# Side-chain replacements in a minibinder designed against YopX

The target was the bacterial protein YopX.

Target sequence: MDQKGKNFWEMGQKYFIRTVTHHVTGRLVGIDTHELVLEDAAWIADDGRFADALKNGTFKEVEPFPDGMVVVGRGSIIDGCYWNHELPREQK

Starting binder sequence: SERRRLERRLRRIQRDLAIFKALYPALFPGISGLYKDLYAKNYGWIVRLFERRIARARRAVAAAQ

Folding the sequences together gives this model.
Amino acid sequence: MDQKGKNFWEMGQKYFIRTVTHHVTGRLVGIDTHELVLEDAAWIADDGRFADALKNGTFKEVEPFPDGMVVVGRGSIIDGCYWNHELPREQK
Amino acid sequence: SERRRLERRLRRIQRDLAIFKALYPALFPGISGLYKDLYAKNYGWIVRLFERRIARARRAVAAAQ
């Protein structure tokens, strides 16, 4: 790899993002210095056991955003990972 | 005890809402108007979701008495 390396945030890619106050899933459709914008997005109020969520794609409490879109402040992000499952679309 | 566990959950949700309200405007210093409406909708909706979770958690604590 050259010295710039690969950017983890890729347009169109699905992510599970944990922030200081809540978690989200979604598909990346916008990015700048300060913000990520996701579509097909849901607020994850309770992910259950973290390892089970990543392995099985299952959560305990899910609230889809009304317009399917969310803006996430990059400064609030604790971590993020690829989401290799279907994005949750239904309230739970 | 179950009551104490539920009380800790309630306080965690309340703390998270307080942190969210304090930090959310500061985390988007570059909001130029491009995402201003989405930002405002997200904020209001998330606050309402926290408030619903707090109400449910309060009821759960009360029921554990």

Every structure and binding outcome below came from computation, not measurement.

## 1. D16T and L27I

With D16T and L27I, the binder was predicted to hold the target about as avidly as before. The starting design had no reliably modelled binding position. In the candidate, both new side chains on the binder's first helix reached the target, threonine resting against target T21 and isoleucine against target S76. These contacts brought no evident benefit, and the starting design remained the incumbent.

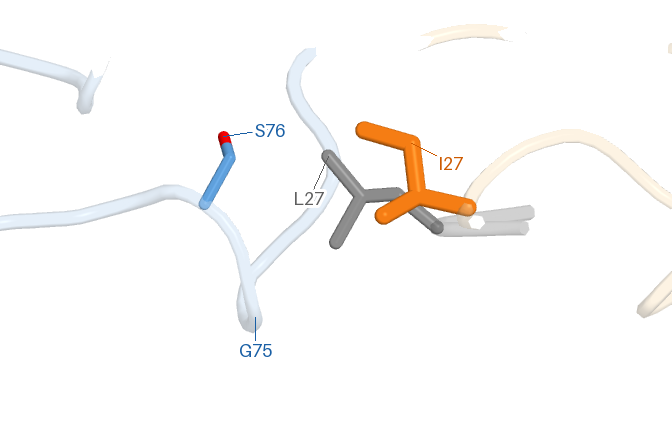
Binder replacement L27I beside target G75 and S76, with the old side chain in gray, the new one in orange and target residues in blue. Throughout, dashed lines are the polar contacts of just the one model drawn; the discussion ignores those that don't recur across predictions.

## 2. L27Q and Y35H

As a result of L27Q and Y35H, a great deal of predicted affinity was gained. Where the incumbent had lacked a dependable placement, binder Q27 now formed a hydrogen bond to target S76. On the second helix, binder H35 hydrogen-bonded to target E35 and lay against target V37 and V71. Such directional bonds plausibly helped fix the binder's orientation, although neither replacement could be credited alone. Both were carried forward in the new incumbent.

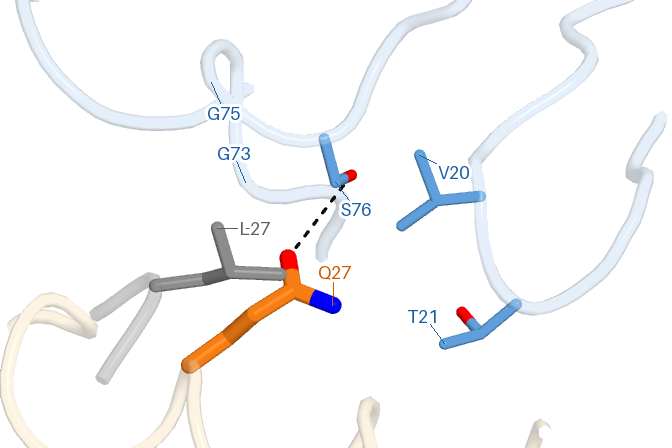
Binder replacement L27Q among target V20, T21, G73, G75 and S76.

## 3. L23M

L23M made predicted binding essentially no different. On the binder's first helix, methionine leaned against target V20 just as leucine had. The two are nonpolar and similar in volume, so either apparently suited the valine. The incumbent kept its leucine.

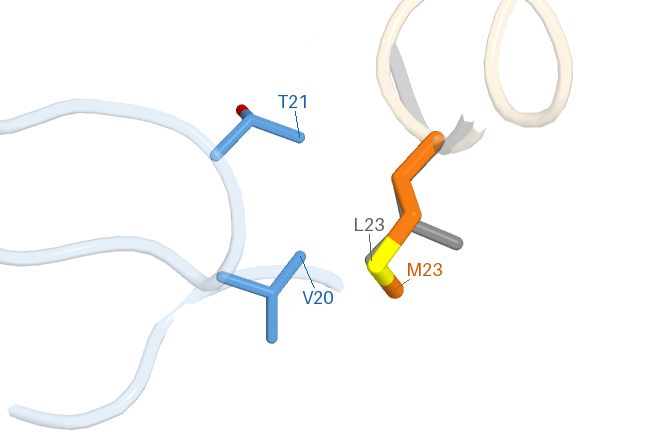
Binder replacement L23M near target V20 and T21.

## 4. F20T and Q27Y

Between the F20T and Q27Y candidate and the incumbent, the advantage in predicted binding went to the incumbent. Binder F20, on the first helix, had covered target T21 and H22, whereas threonine only grazed T21. Binder Y27 lay against target V20, G75 and S76 but lacked the glutamine's hydrogen bond. Aromatic bulk may have been a poor substitute for that polar link, though the two effects were not separated. Neither replacement was kept.

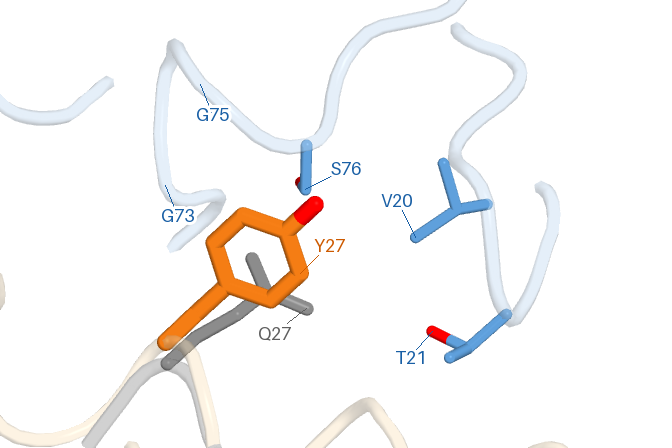
Binder replacement Q27Y among target V20, T21, G73, G75 and S76.

## 5. Y24S and W45F

Judged against the incumbent, the Y24S and W45F candidate had a looser predicted hold on the target and was set aside. On the first helix, binder Y24 had met target T21 and H22, while the short serine found no lasting partner. On the second, binder F45 retained the tryptophan's contacts with target E63, F65 and P66 but missed P64. The binder's loop also lost contacts with target V71 and E35. Reduced aromatic surface at either position could have contributed.

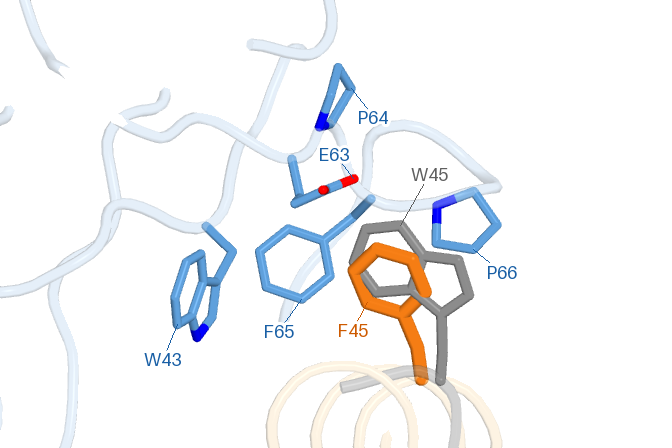
Binder replacement W45F against target W43, E63, P64, F65 and P66.

## 6. L38W and W45N

With L38W and W45N, the binder was expected to bind far less avidly, and the incumbent stood. On the second helix, binder L38 had rested on target M69 and V71, and binder W45 had spanned target E63 to P66. The candidate could not be placed reliably, leaving its contacts unknown. Crowding by the added tryptophan and loss of the original one's broad ring were both plausible causes.

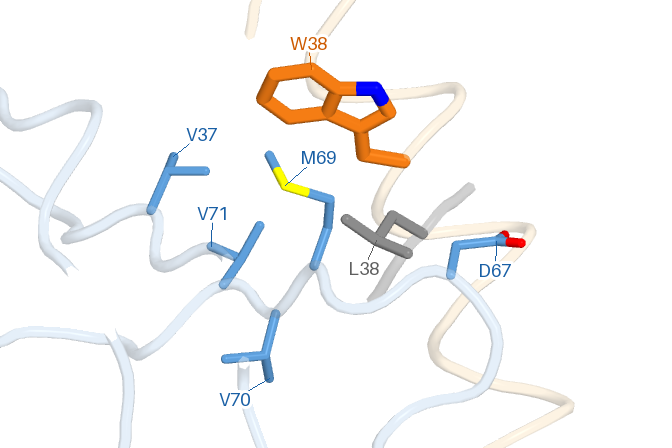
Binder replacement L38W near target V37, D67, M69, V70 and V71.

## 7. S32K

As a result of S32K, much predicted affinity was lost. In the loop between the binder's helices, S32 had made a backbone hydrogen bond to target E35. Lysine lay against E35 without that bond and formed a salt bridge with target D32, while binder I31 parted from target V71. This lone replacement suggested that the seating of the loop mattered more than an added charge pair, which often contributes little when exposed to water. Serine was retained.

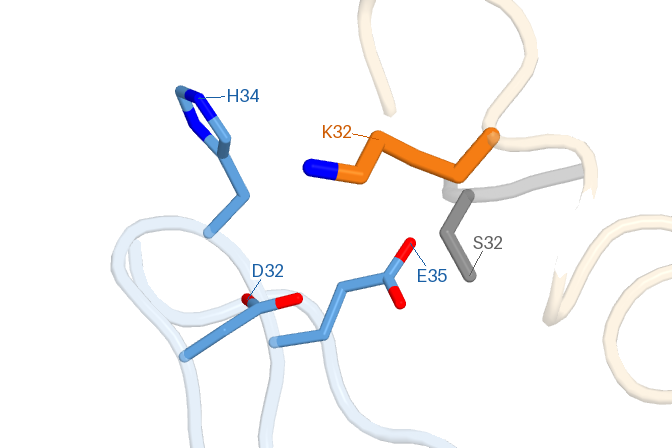
Binder replacement S32K beside target D32, H34 and E35.

## 8. W45M and F50E

W45M and F50E made predicted binding much weaker and were discarded. In the incumbent's second helix, W45 had covered target E63 to P66 and F50 had touched target W43. No trustworthy arrangement emerged for the candidate. Exchanging these rings for a flexible chain and a carboxylate probably removed useful nonpolar surface, and it added negative charge to a helix facing target glutamates.

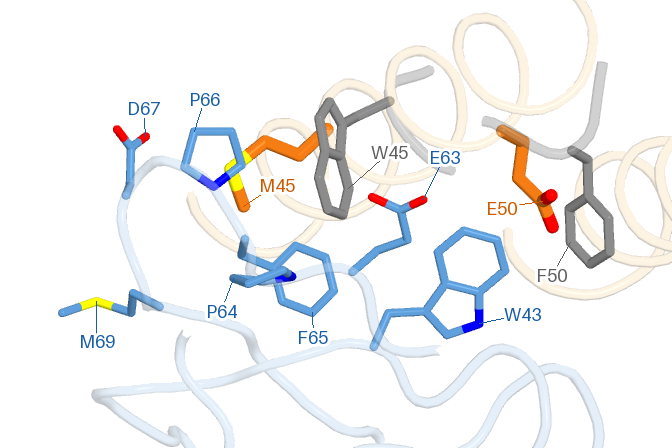
Binder replacements W45M and F50E with target residues including W43, E63, F65 and P66.

## 9. L23K and S32N

Setting L23K and S32N against the incumbent gave the incumbent a large advantage in predicted binding, so it stayed. Binder L23 had contacted target V20, and the backbone of binder S32 had bonded to target E35, but the candidate's position was too uncertain for comparison. A charge beside the valine may have been unfavorable, or the larger asparagine may have disturbed the loop.

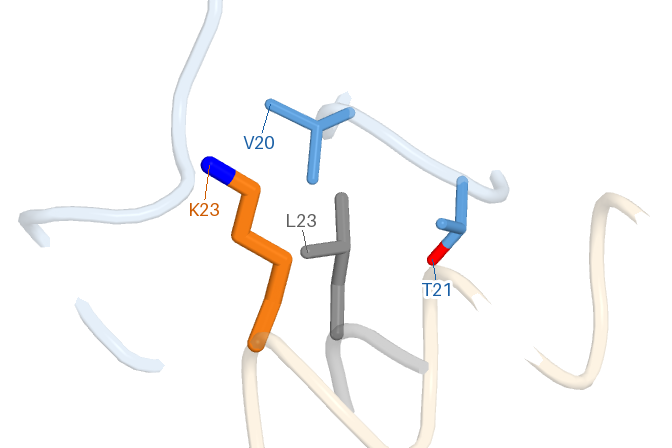
Binder replacement L23K near target V20 and T21.

## 10. R9E and F20Y

Compared with the incumbent, the R9E and F20Y candidate had a far looser modelled hold and was dropped. Early in the first helix, binder R9 had formed a salt bridge with target E61, whereas glutamate made no persistent contact. Binder Y20 met target T21 and H22 as phenylalanine had. Elsewhere, binder I31, S32 and I46 lost contacts with target V71, E35 and W43, respectively. Either charge reversal near an acidic surface or the added hydroxyl might have shifted the binder.

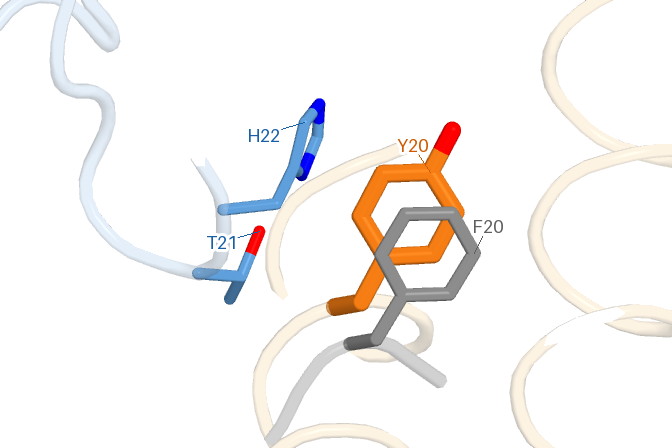
Binder replacement F20Y beside target T21 and H22.

## 11. R9K and F20H

With R9K and F20H, the binder was predicted to bind more avidly, and both replacements passed into the new incumbent. The contacts did not explain the gain. Binder K9 kept a positive charge but gave up the salt bridge to target E61, binder H20 merely brushed target T21 where phenylalanine had covered T21 and H22, and binder I46 left target W43. Those former contacts therefore seemed dispensable.

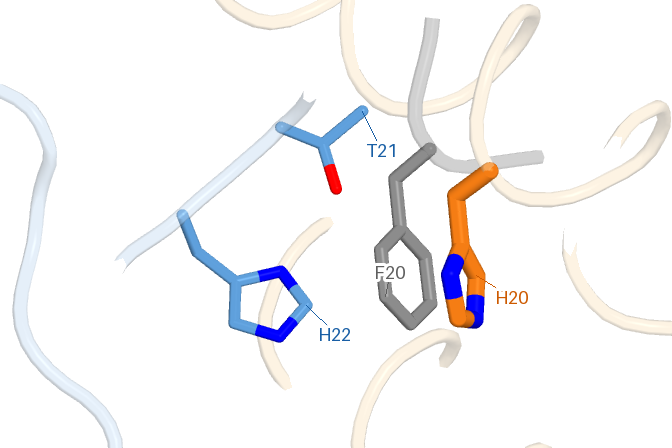
Binder replacement F20H beside target T21 and H22.

## 12. N42Y and I46M

N42Y and I46M resulted in a large loss of computed affinity, and neither was adopted. Midway along the second helix, binder N42 had touched target V70 and hydrogen-bonded to the backbone of target V71, while binder I46 had nestled against target H22 and F65. The candidate found no convincing binding position. Tyrosine may have been too bulky for the asparagine's site, although the flexible methionine could have shared responsibility.

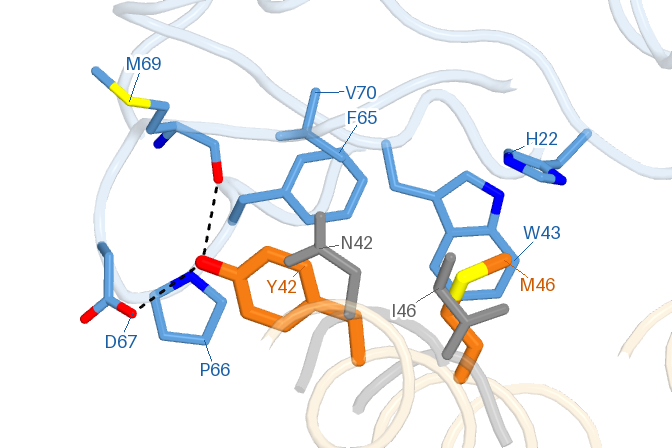
Binder replacements N42Y and I46M with target residues including H22, W43, F65 and V70.

## 13. L38V and R53D

L38V and R53D made little difference to predicted binding, leaving the incumbent in place. Binder V38 preserved the leucine's contacts with target M69 and V71. Late in the second helix, binder R53 had lain on target W43 and paired with target E61, whereas aspartate put a like charge near that glutamate. Binder N42 exchanged its links to target V70 and V71 for contact with target F65, and binder H20 and K41 settled against target T21 and P66, respectively. These adjustments may have offset the expected repulsion.

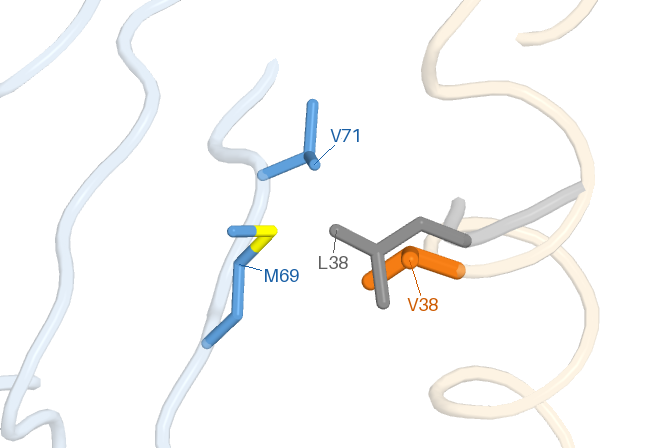
Binder replacement L38V against target M69 and V71.

## 14. L49I and R53L

In the comparison of L49I and R53L with the incumbent, predicted binding strongly favored the incumbent, which was retained. On the second helix, binder I49 met target W43 and E63 as leucine had, but binder L53 only skimmed target W43 and E61, with no salt bridge. Binder S32 also lost a hydrogen bond to target E35. Since the previous candidate had tolerated losing the arginine, the missing bridge seemed an insufficient explanation. Isoleucine's branching close to the backbone may have altered the helix's fit.

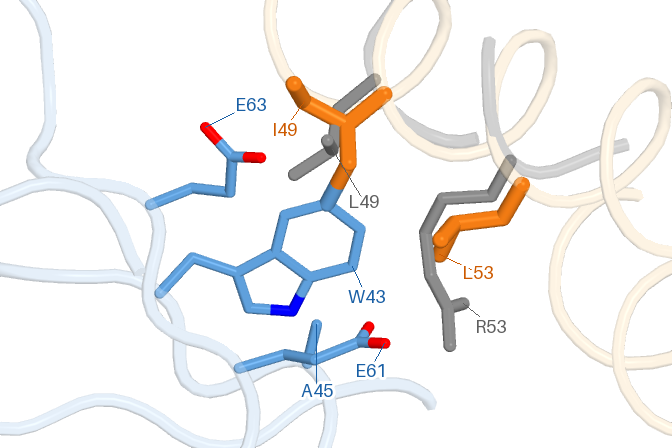
Binder replacements L49I and R53L near target W43, A45, E61 and E63.

## 15. D16N

Judged against the incumbent, the D16N candidate's predicted hold was firmer. Binder D16 had simply rested against target T21. Asparagine kept that contact and added hydrogen bonds to the T21 backbone and to target D46, while binder F50 regained contact with target W43. An amide can donate hydrogen bonds where a carboxylate of similar size would repel another acid, which probably explained the gain. The candidate became the incumbent.

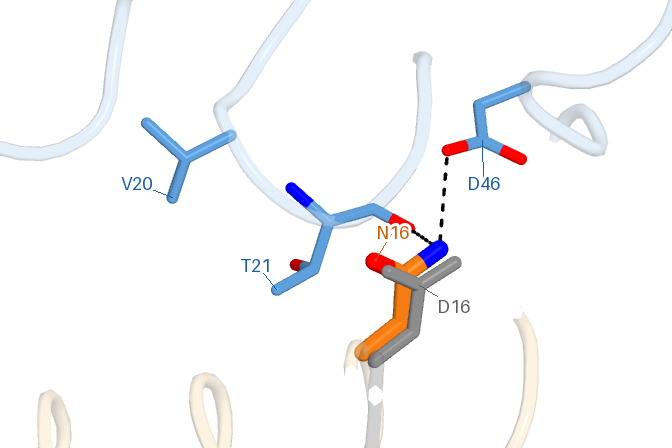
Binder replacement D16N beside target V20, T21 and D46.

## 16. L49F and R53K

With L49F and R53K, the binder was expected to bind much less avidly, and the pair was rejected. Binder L49 had fitted against target W43 and E63, and binder R53 had engaged target W43 and E61. The candidate's modelled complex was too doubtful to show what replaced these contacts. Because lysine preserved the charge, crowding by the phenyl ring was a reasonable suspicion, though it was not tested alone.

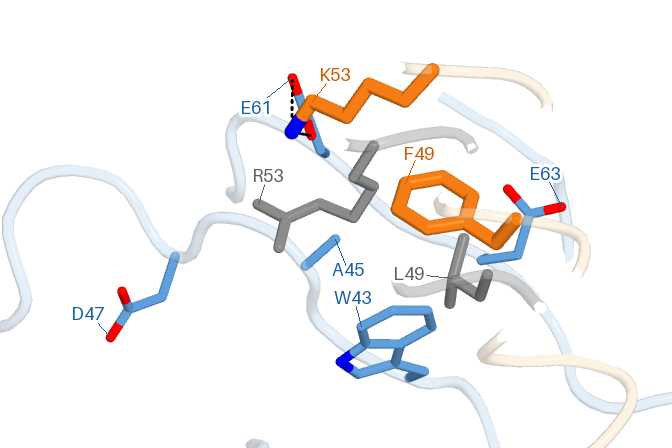
Binder replacements L49F and R53K near target W43, A45, D47, E61 and E63.

## 17. N16Y and R53Y

As a result of N16Y and R53Y, predicted affinity fell sharply, and the incumbent remained. Binder Y16 still touched target T21 but lacked the asparagine's hydrogen bonds, and binder R12 lost its salt bridge to target D46. Binder Y53 traded the arginine's salt bridge for contact with target W43, A45 and E61 and a hydrogen bond to target E63. Binder Q27 and L38 also lost links to target G75 and M69, respectively. Disruption around target D46 may have outweighed the new interactions.

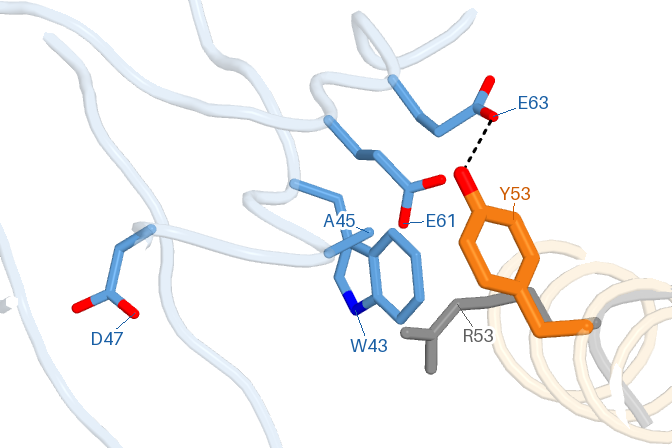
Binder replacement R53Y near target W43, A45, D47, E61 and E63.

## 18. W45F and I46Y

W45F and I46Y made modelled binding weaker and were not kept. Binder Y46 preserved the isoleucine's contacts with target H22, W43 and F65 and added a hydrogen bond to H22. Binder F45, however, did not reach target W43 or P64 as tryptophan had, and binder N42 lost its links to target V70 and V71. New salt bridges from binder R52 and R53 to target E63 and D47, respectively, apparently failed to compensate. The smaller ring was again a possible cause.

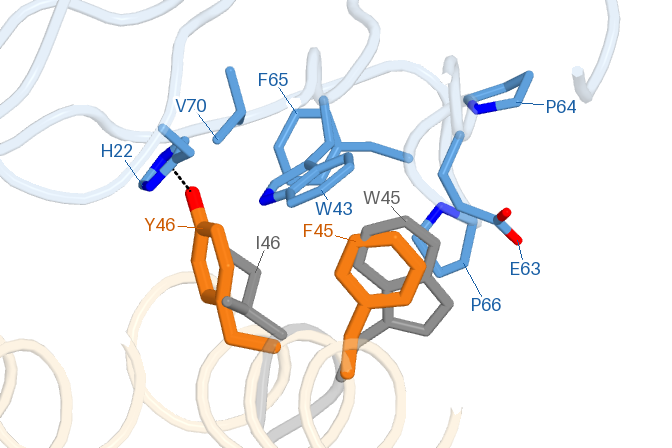
Binder replacements W45F and I46Y with target residues including H22, W43, P64 and F65.

## 19. I31M and W45L

Between the I31M and W45L candidate and the incumbent, the predicted binding advantage lay heavily with the incumbent. In the loop, binder M31 kept the isoleucine's contacts with target E35 and V71. Binder L45 reached only target P66, abandoning target W43, E63, P64 and F65. The polar links from binder R12 and N16 to the target also disappeared. Loss of the tryptophan's broad face seemed the likelier cause, though methionine was not excluded, and neither replacement was adopted.

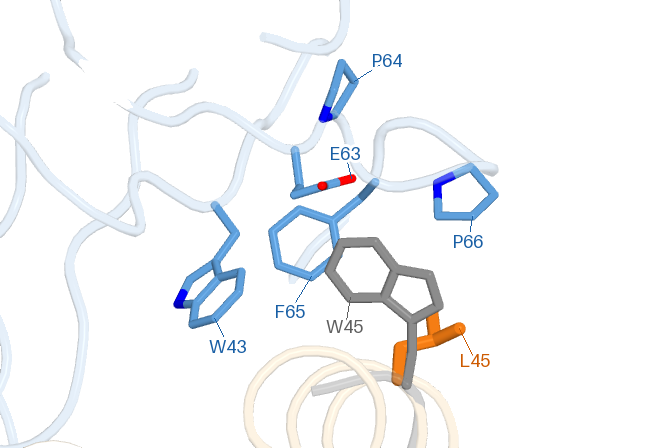
Binder replacement W45L against target W43, E63, P64, F65 and P66.

## The final design and the preferences of YopX

The best design overall was candidate 15, which carried R9K, D16N, F20H, L27Q and Y35H. Its predicted binding was far better than that of the starting design, and its interface was modelled with confidence.

Final binder sequence: SERRRLERKLRRIQRNLAIHKALYPAQFPGISGLHKDLYAKNYGWIVRLFERRIARARRAVAAAQ

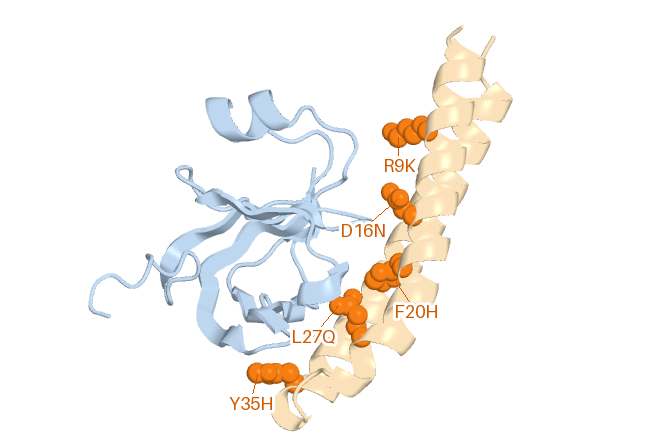
The whole final complex, with the target in pale blue, the binder in pale orange and side chains that differ from the start as orange spheres.

The predictions favored a largely nonpolar face on the binder's second helix. Binder W45 spread across target W43 and E63 to P66, while binder I46, L49 and F50 gathered around target W43. Every candidate lacking that binder tryptophan fared worse, although each carried another replacement too. Binder I31, L38 and Y39 covered a further patch around target V71, and valine appeared tolerable at binder position 38.

Around these patches, the predictions favored modestly sized hydrogen-bonding side chains. Binder N16, the only improvement isolated by a single replacement, engaged target T21 and D46. Binder Q27 bonded to the backbone of target G75 in the final model, binder S32 and H35 to target E35, and binder N42 to the backbone of target M69 and V71. Positive residues complemented the target's acids, with binder R12 meeting target D46, binder K41 meeting target D67, and binder R53 and R56 meeting target E61, although the bridge from R53 did not appear essential.

The clearest thing to avoid was lysine at binder position 32. More tentatively, because the replacements came in pairs, the predictions disfavored smaller side chains at binder position 45, bulky aromatics at positions 16, 27, 38, 42 and 49, and acids at positions 9 and 50. On the whole, they favored keeping the broad tryptophan contact and the closely seated loop while offering hydrogen-bond donors to the target's acids and exposed backbone.